Scientist: The target is the UPF0102 protein AN396_10760 from an unclassified Candidatus Epulonipiscium: MQERKTSVEIGKYYEDVAAQFLIDKGYTILKRNYRKKYEGEIDIICQRDDNIVFVEVKYRKSVRYGFPREFITYKKQNRIITVSKYYMMEEYNYDAVYTYDVIEICNDNINHIENAFFGG

The starting design is a 67-residue minibinder: DKERRKRIKKKAKRIRRQIRTLKKNLKLNKIYMKEDGDEPKDIKKMIKRGKKAIKKFKKKLKAVLAQ

Structure prediction before any mutation:
């Protein structure tokens, strides 16, 4: 009997993999699946030193032609930036610098793309 | 003191690496947005955000080195 996993189950697995990867690199996980209704969601929020990191986790089955790595569209970047601002307002953390990272997982390879895009 | 200076050096090294990656990824995002056909105004906004982020990290580096 062939086992079939939903996209939600696959996504949760790779978020767990990404979270553990970050912990192993010395990050502290602050929040997961932070959602702001009507605005969007951030997969992982973590911290190293006093730097807050907003992480998008991307899983892909294979490398696709075109771009050498996964690119997050400008529209998606803007949504992540918007949600991150809600998070920062709630935490009153105005002195921290923020980064927007991507963790790309392809087969067994994890690629941590630091400062993948910017919110200013 | 010796331990304090060591922690400062380690933190500064990490921030310098982050500035380097910010600069690299600013160039890559510009390329990707142009190839994707994004409007010049949106590319200009992205560049402004990237420069602002770099400035914030440079400010943080300066503060760390002043400790």
């Amino acid at each position: 009997m062939q086992e079939r996993k939903t996209s939600v189950e696959i996504g949760k697995y790779y978020e767990d993999v990404a979270a553990q990867f970050l912990i192993d690199k010395g990050y502290t996980i602050l929040k997961r699946n932070y959602r702001k209704k009507y605005e969007g969601e951030i997969d992982i929020i973590c911290q190293r030193d006093d730097n807050i990191v907003f992480v998008e986790v991307k899983y892909r089955k294979s490398v696709r032609y075109g771009f050498p790595r996964e690119f997050i569209t400008y529209k998606k970047q803007n949504r992540i930036i918007t949600v991150s601002k809600y998070y920062m307002m709630e935490e009153y953390n105005y002195d921290a610098v923020y980064t927007y990272d991507v963790i790309e997982i392809c087969n067994d390879n994890i690629n941590h793309i630091e400062n993948a895009f910017f919110g200013g | 003191d010796k331990e304090r200076r060591k922690r400062i050096k380690k933190k500064a090294k990490r921030i310098r690496r982050q500035i380097r990656t910010l600069k690299k990824n600013l160039k890559l995002n510009k390329i990707y947005m142009k190839e994707d056909g994004d409007e010049p105004k949106d590319i200009k906004k992205m560049i402004k955000r990237g420069k602002k982020a770099i400035k914030k990290f440079k400010k943080k580096l300066k503060a760390v080195l002043a400790q």

Where do they meet?

Colleague: Two binder helices lie against the target's C-terminal loop, Glu114 to Gly120. Nearby on the target are Phe71, a helix bearing Tyr74, Gln77 and Asn78, a patch at Val97 and Thr99, and the charged pair Arg48 and Asp49. Every structure and effect on binding here is a model's prediction, untested by any assay. Each trial changes the binder and is compared with the baseline, the best design so far.

Scientist: What does Phe57Leu + Lys60Gly do in helix 2?

Colleague: It is predicted to weaken binding greatly. Both original side chains rest on target Val97, and Phe57 also on Thr99. The variant cannot be placed reliably. Leucine covers less surface and glycine destabilizes helices, so either could contribute.

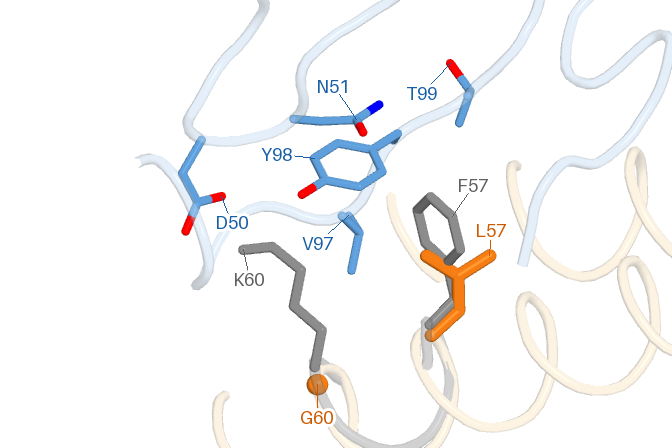
Phe57Leu + Lys60Gly overlaid on the baseline pose near target Val97 and Thr99, with old side chains gray, new ones orange and target residues blue. The close-ups each come from a single predicted structure, whose polar contacts are dashed; the text goes by what most predictions agree on, which may be fewer bonds.

Scientist: And Leu26Val + Asn29Met, in helix 1?

Colleague: That ranks lower. Valine loses leucine's contact with target Phe118. Methionine still touches target Phe71 but lacks Asn29's hydrogen bonds to Gln77 and the Ala116 backbone, which a greasy side chain cannot replace.

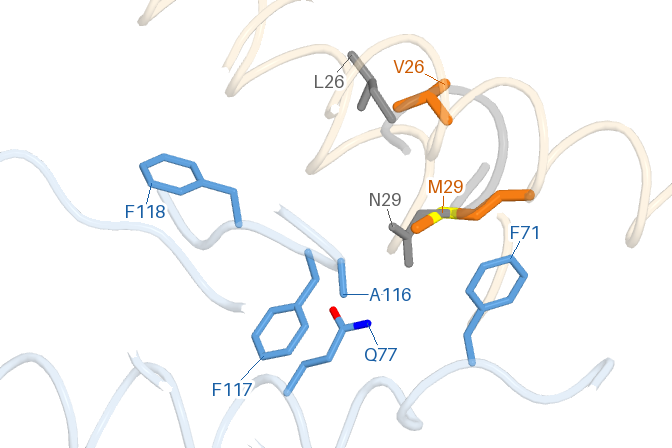
Leu26Val + Asn29Met beside target Phe71, Gln77, Ala116 and Phe118.

Scientist: How does Arg14Leu + Glu35Gln fare?

Colleague: It is less likely to bind, by the model, and its pose is uncertain. Leucine cannot keep Arg14's salt bridge to target Asp49, while Glu35 lies against target Phe67 in the baseline. Which change matters is unclear.

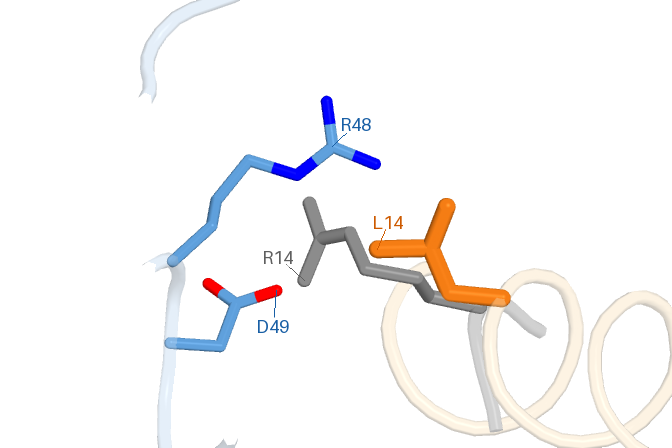
Arg14Leu beside target Arg48 and Asp49.

Scientist: What about Tyr32Ile + Arg49Trp, one in each helix?

Colleague: Far inferior by the score, with no dependable pose. Tyr32 normally meets target Phe67 and Phe71. Binder Arg49 stretches over target Tyr74, Ile81, Phe118 and Gly119 and hydrogen-bonds to Asn78. Rigid tryptophan may fit that space poorly, and isoleucine offers no ring to the phenylalanines.

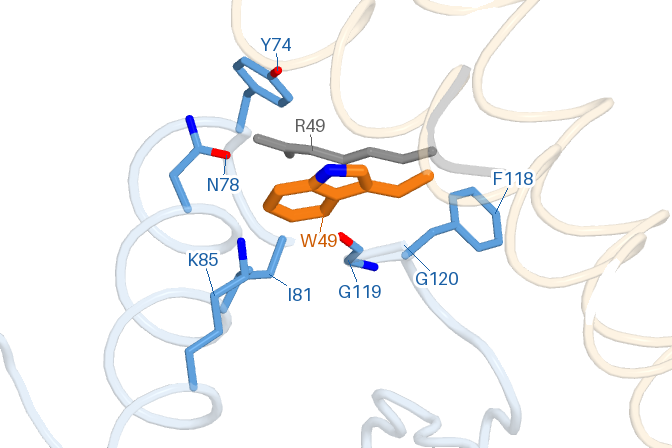
Arg49Trp overlaid on the baseline pose near target Tyr74, Asn78 and Phe118.

Scientist: Where does Leu22Thr + Lys52Arg land?

Colleague: It is predicted to boost binding and becomes the baseline. Threonine keeps leucine's contact with target Phe118 but leaves Asn115. Arginine touches target Gly120 as lysine does, and adds a hydrogen bond to its backbone. Binder Asp36 also gains a salt bridge to target Arg69. These gains may outweigh a lost bond from binder Thr21 to target Asn115.

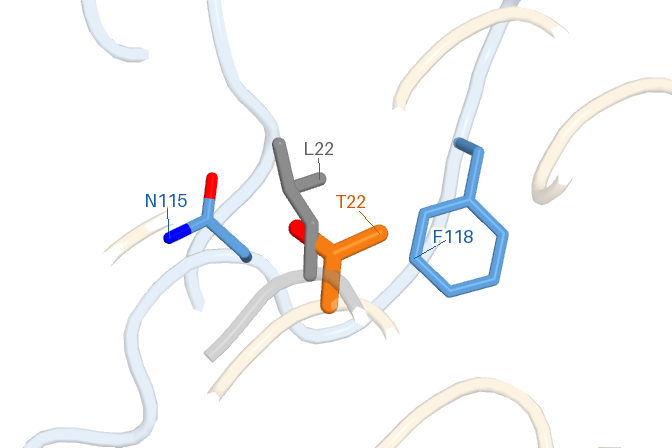
Leu22Thr beside target Asn115 and Phe118.

Scientist: What happens with Asn25Asp + Lys60Ser?

Colleague: It ranks much lower, and no trustworthy pose emerges. Asn25 hydrogen-bonds to the backbone of target Glu114 and Asn115. Aspartate has a similar shape, but cannot donate such bonds and brings negative charge near Glu114. Serine also forfeits the salt bridge Lys60 makes to target Asp50 in this baseline.

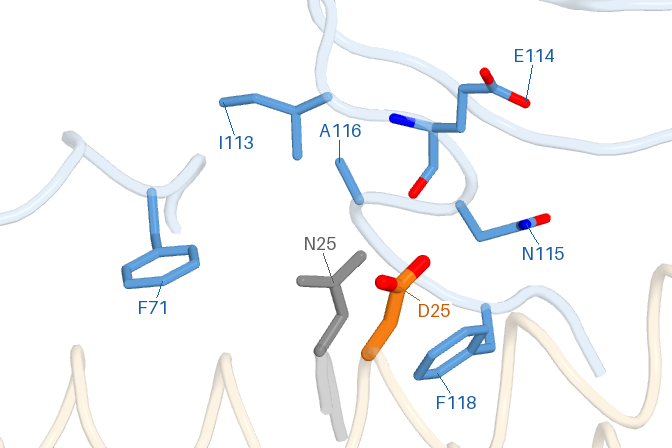
Asn25Asp beside target Glu114, Asn115 and Ala116.

Scientist: And Thr21Ser + Lys45Asp?

Colleague: Superior by the score, so both carry forward. Thr21 leans on target Glu114, whereas serine hydrogen-bonds to Asn115. Position 45 only grazes target Tyr74 with either residue. The binder's bond to the target Gly120 backbone passes from Arg52 to Lys56. Serine's new bond is a plausible reason, though the charge reversal could matter too.

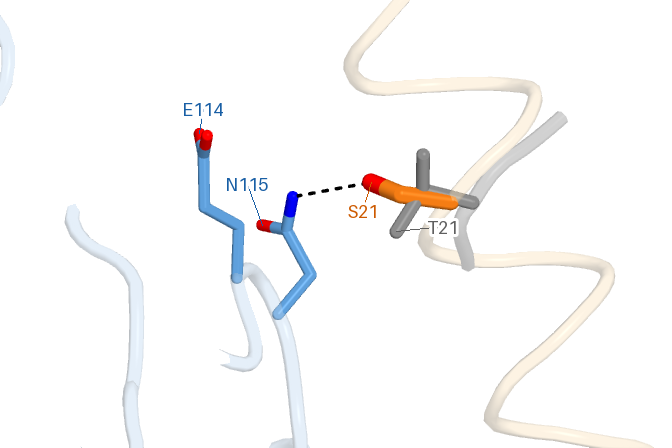
Thr21Ser beside target Glu114 and Asn115.

Scientist: What comes of Asn29Val + Arg52Glu?

Colleague: It is predicted to diminish binding sharply. Neither new residue holds a consistent contact. Valine gives up the hydrogen bonds to target Gln77 and Ala116. Glutamate loses the contact with target Gly120, perhaps repelled by the chain's terminal carboxylate.

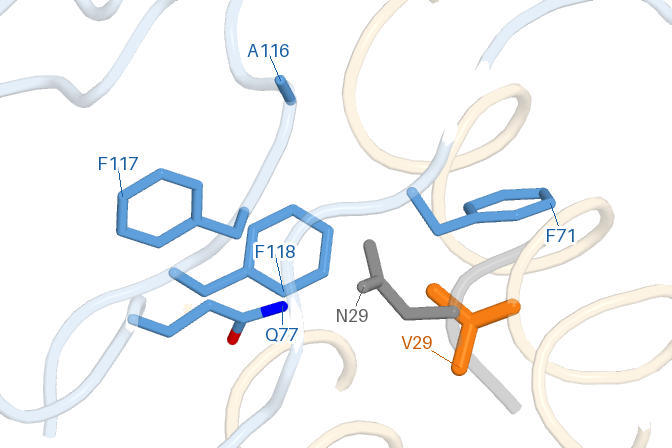
Asn29Val beside target Gln77 and Ala116.

Scientist: How about Asn29Leu + Tyr32Trp?

Colleague: Much less likely to bind, by the model. Tryptophan keeps most of tyrosine's contacts, with target Phe67, Arg69 and Phe71, but leucine loses both of Asn29's polar partners. Methionine, valine and leucine all drop those bonds, which suggests position 29 needs its amide.

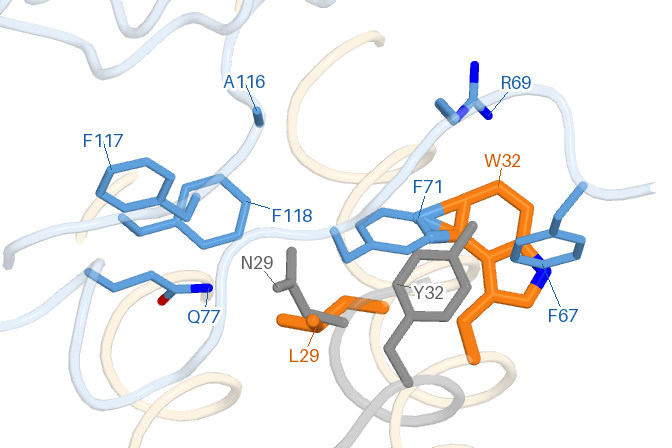
Asn29Leu + Tyr32Trp beside target Phe67, Phe71, Gln77 and Ala116.

Scientist: What is the outcome for Arg14Glu + Lys56His?

Colleague: It ranks about level, and the baseline stays. Glutamate loses the salt bridge to target Asp49 and trades one like-charged target neighbor, Arg48, for another, Glu114. Histidine swaps the bond to the target Gly120 backbone for contact with Val97. The lost bridge seems dispensable, or is offset by gains such as binder Gln18 bonding to target Asn115.

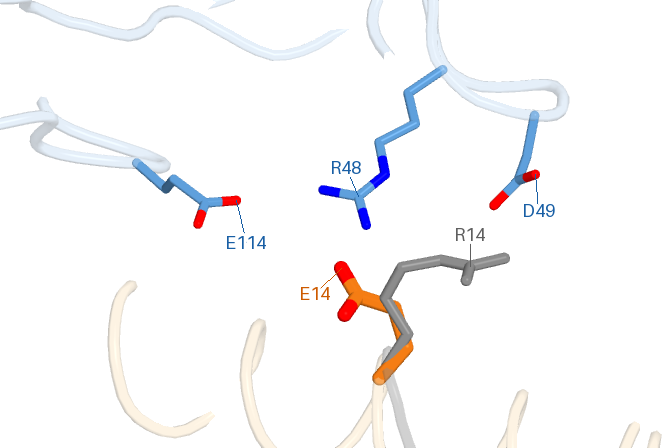
Arg14Glu beside target Arg48, Asp49 and Glu114.

Scientist: And Asn25Val + Leu28Ile, both in helix 1?

Colleague: That is predicted to weaken binding substantially, and the pose is unresolved. Valine cannot make Asn25's bonds to the target backbone, and Leu28 normally lies against target Phe67 and Phe71. Both replacements branch close to the main chain, which may also strain the helix.

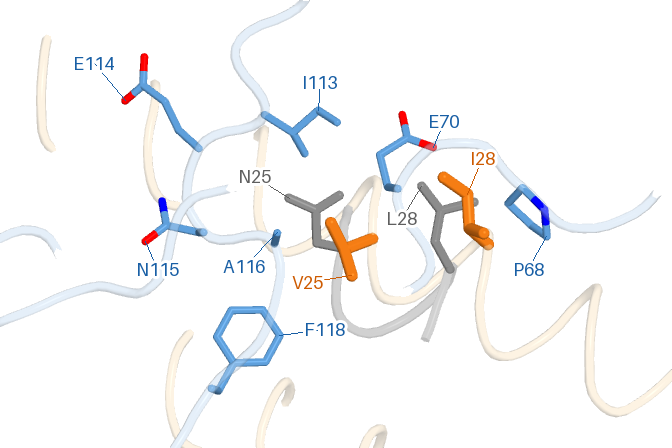
Asn25Val + Leu28Ile near target Glu114, Asn115 and Ala116.

Scientist: What does Thr22Val + Arg49Lys give?

Colleague: A design that ranks far lower and has no credible pose. Valine matches threonine's shape beside target Phe118 but lacks its hydroxyl. Lysine keeps the charge but may miss arginine's bond to target Asn78. The baseline contacts do not explain so large a drop.

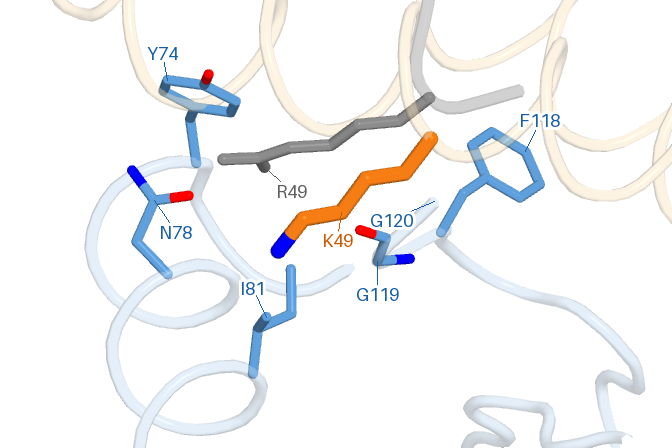
Arg49Lys overlaid on the baseline pose near target Tyr74, Asn78 and Phe118.

Scientist: How does Gln18Ser + Lys60Gln compare?

Colleague: It is predicted to strengthen binding and takes over as the baseline. Position 18 only brushes the target before and after. Gln60 exchanges lysine's salt bridge to target Asp50 for a hydrogen bond to Asn51 and contact with Val97. A long, neutral amide may suit this partly greasy, partly polar spot.

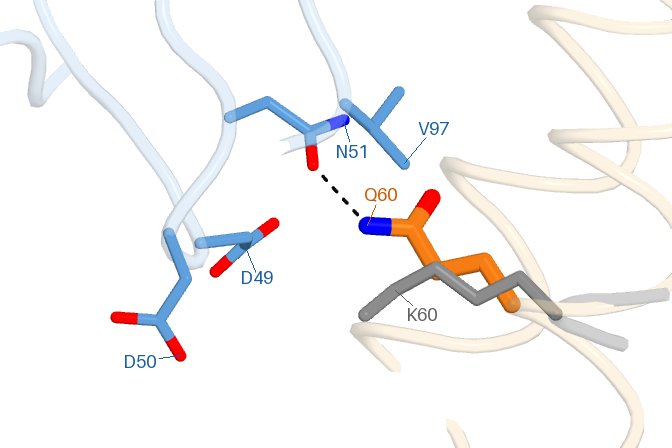
Lys60Gln beside target Asp50, Asn51 and Val97.

Scientist: What about Ser21Asp + Phe57Leu?

Colleague: Inferior by the score. Aspartate loses serine's bond to target Asn115 and sits near the like-charged Glu114, whose salt bridge with binder Arg17 disappears. Leucine only skims target Val97 and Asn115, where phenylalanine sits against both and Thr99.

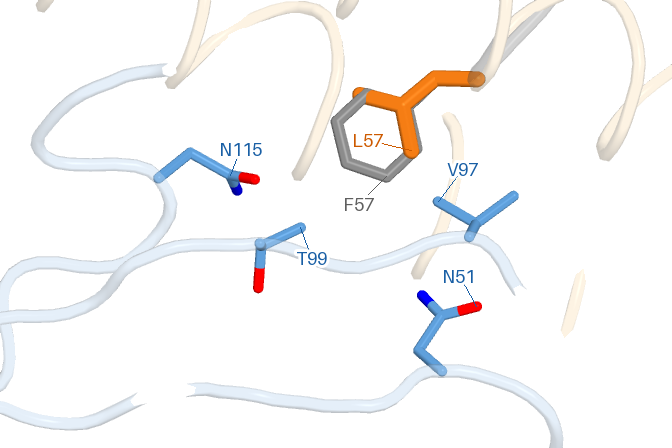
Phe57Leu beside target Val97, Thr99 and Asn115.

Scientist: And Asp42Gln + Gln60Asn, in helix 2?

Colleague: The pair is far less likely to bind, by the model, and the binder shifts position. Gln42 keeps the contact with target Tyr74 and adds a bond to the Ile72 backbone. Asn60, one carbon shorter than glutamine, holds neither target Asn51 nor Val97, so reach may matter there.

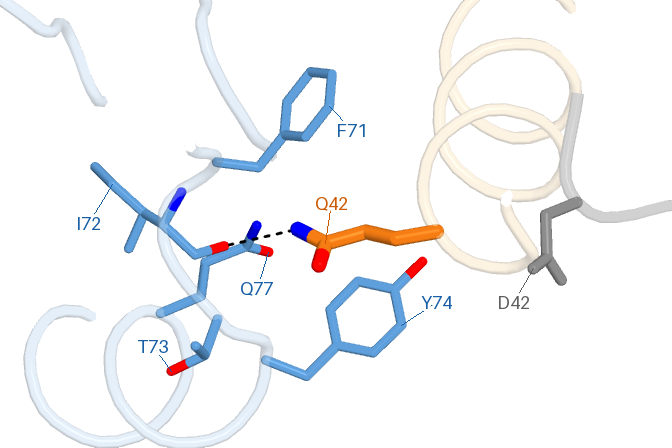
Asp42Gln near target Ile72 and Tyr74, with the old binder overlaid on the new pose.

Scientist: Where does Arg49Lys + Phe57His come out?

Colleague: About even by the score, leaving the baseline in place. Lysine stays along target Phe118 to Gly120 but loses Tyr74 and Asn78. Histidine replaces phenylalanine's packing with a hydrogen bond to target Asn115. Lysine is tolerated here, which casts suspicion on Thr22Val in the earlier pairing, though the baseline differs and histidine might compensate.

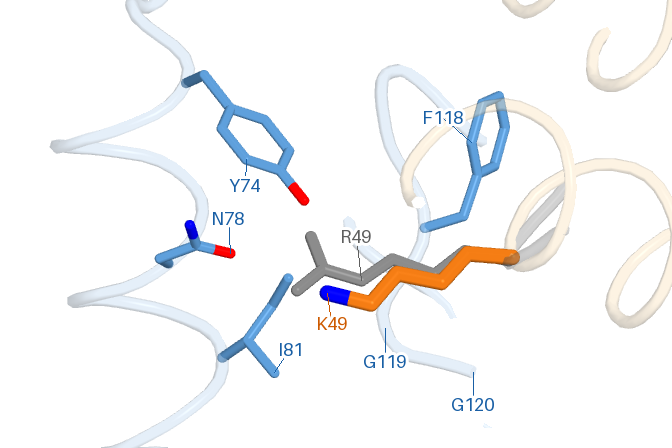
Arg49Lys beside target Tyr74, Asn78 and Phe118 to Gly120.

Scientist: What happens with Thr22Leu + Gln60Lys?

Colleague: Restoring these starting residues is predicted to diminish binding greatly. Leucine regains target Asn115, and lysine returns to Asp50 at the expense of Asn51 and Val97. Binder Arg17 also loses its bridge to target Glu114. That supports keeping threonine and glutamine together, without separating their contributions.

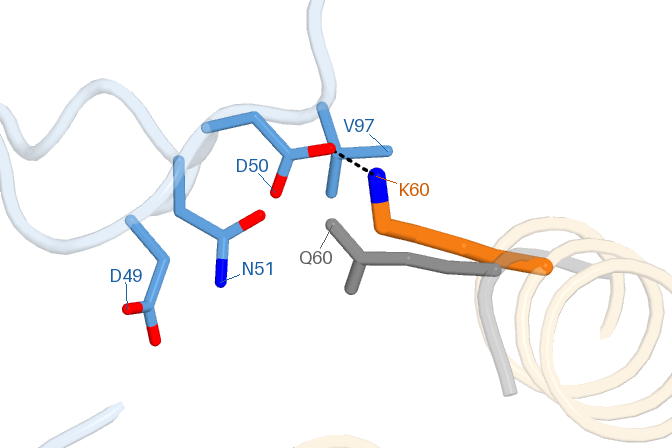
Gln60Lys beside target Asp50, Asn51 and Val97.

Scientist: How does Arg17Trp + Tyr32Lys do?

Colleague: It ranks far lower. Tryptophan lies against target Glu114 and Asn115 but cannot form arginine's salt bridge. Lysine keeps target Phe71 and loses Arg69, possibly through charge repulsion. Binder Asn25 also loses its close fit against target Asn115 and Ala116.

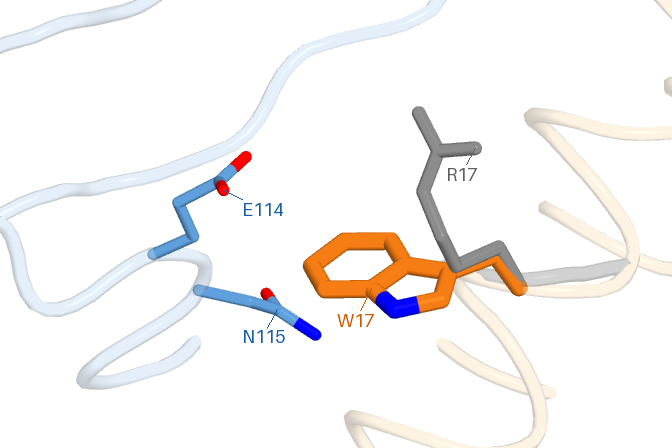
Arg17Trp near target Glu114 and Asn115, with the old binder overlaid on the new pose.

Scientist: And Arg14Lys + Phe57Met?

Colleague: That is predicted to weaken binding. Lysine preserves the bridge to target Asp49, but methionine leaves Val97 and Thr99 and only grazes Asn115. Binder Gln60 loses its bond to target Asn51 too. A flat ring at 57 may help seat this end of the helix.

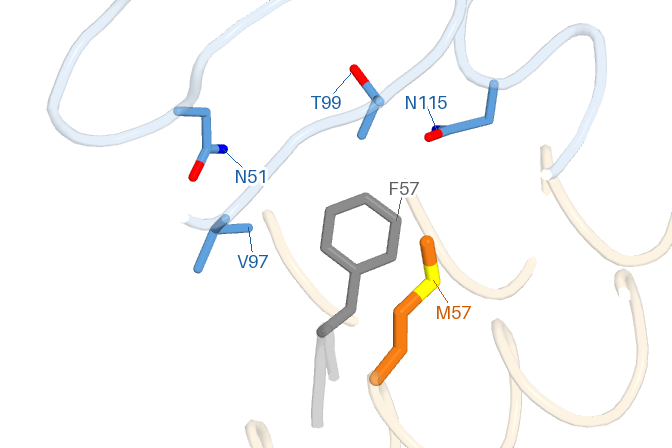
Phe57Met beside target Asn51, Val97, Thr99 and Asn115.

Scientist: Which design is best overall?

Colleague: The one carrying Gln18Ser + Thr21Ser + Leu22Thr + Lys45Asp + Lys52Arg + Lys60Gln. It ranks far higher than the start, and its predicted interface is confident: DKERRKRIKKKAKRIRRSIRSTKKNLKLNKIYMKEDGDEPKDIKDMIKRGKRAIKKFKKQLKAVLAQ

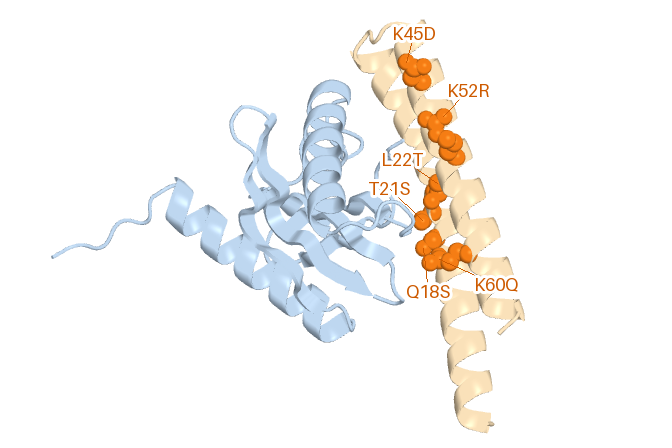
The final complex, with the target pale blue, the binder pale orange and side chains that differ from the start as orange spheres.

Scientist: So what does this target want from a binder?

Colleague: Every trial pairs two changes, so each preference is an inference. The predictions favor precise polar contacts along the target's C-terminal loop: binder Asn25 bonding to the Glu114 and Asn115 backbone, Asn29 to Gln77 and Ala116, and Ser21 to Asn115. Around these, they favor binder Thr22 and Leu26 against target Phe118, Tyr32 against Arg69 and Phe71, and Arg17 paired with Glu114. In helix 2, they favor long, positive side chains at 49 and 52 along the target's tail, a ring at 57, and glutamine at 60 reaching target Asn51 and Val97.

They argue against greasy replacements for either asparagine, acidic residues at binder positions 21, 25 and 52, leucine or methionine at 57, and shorter side chains at 60.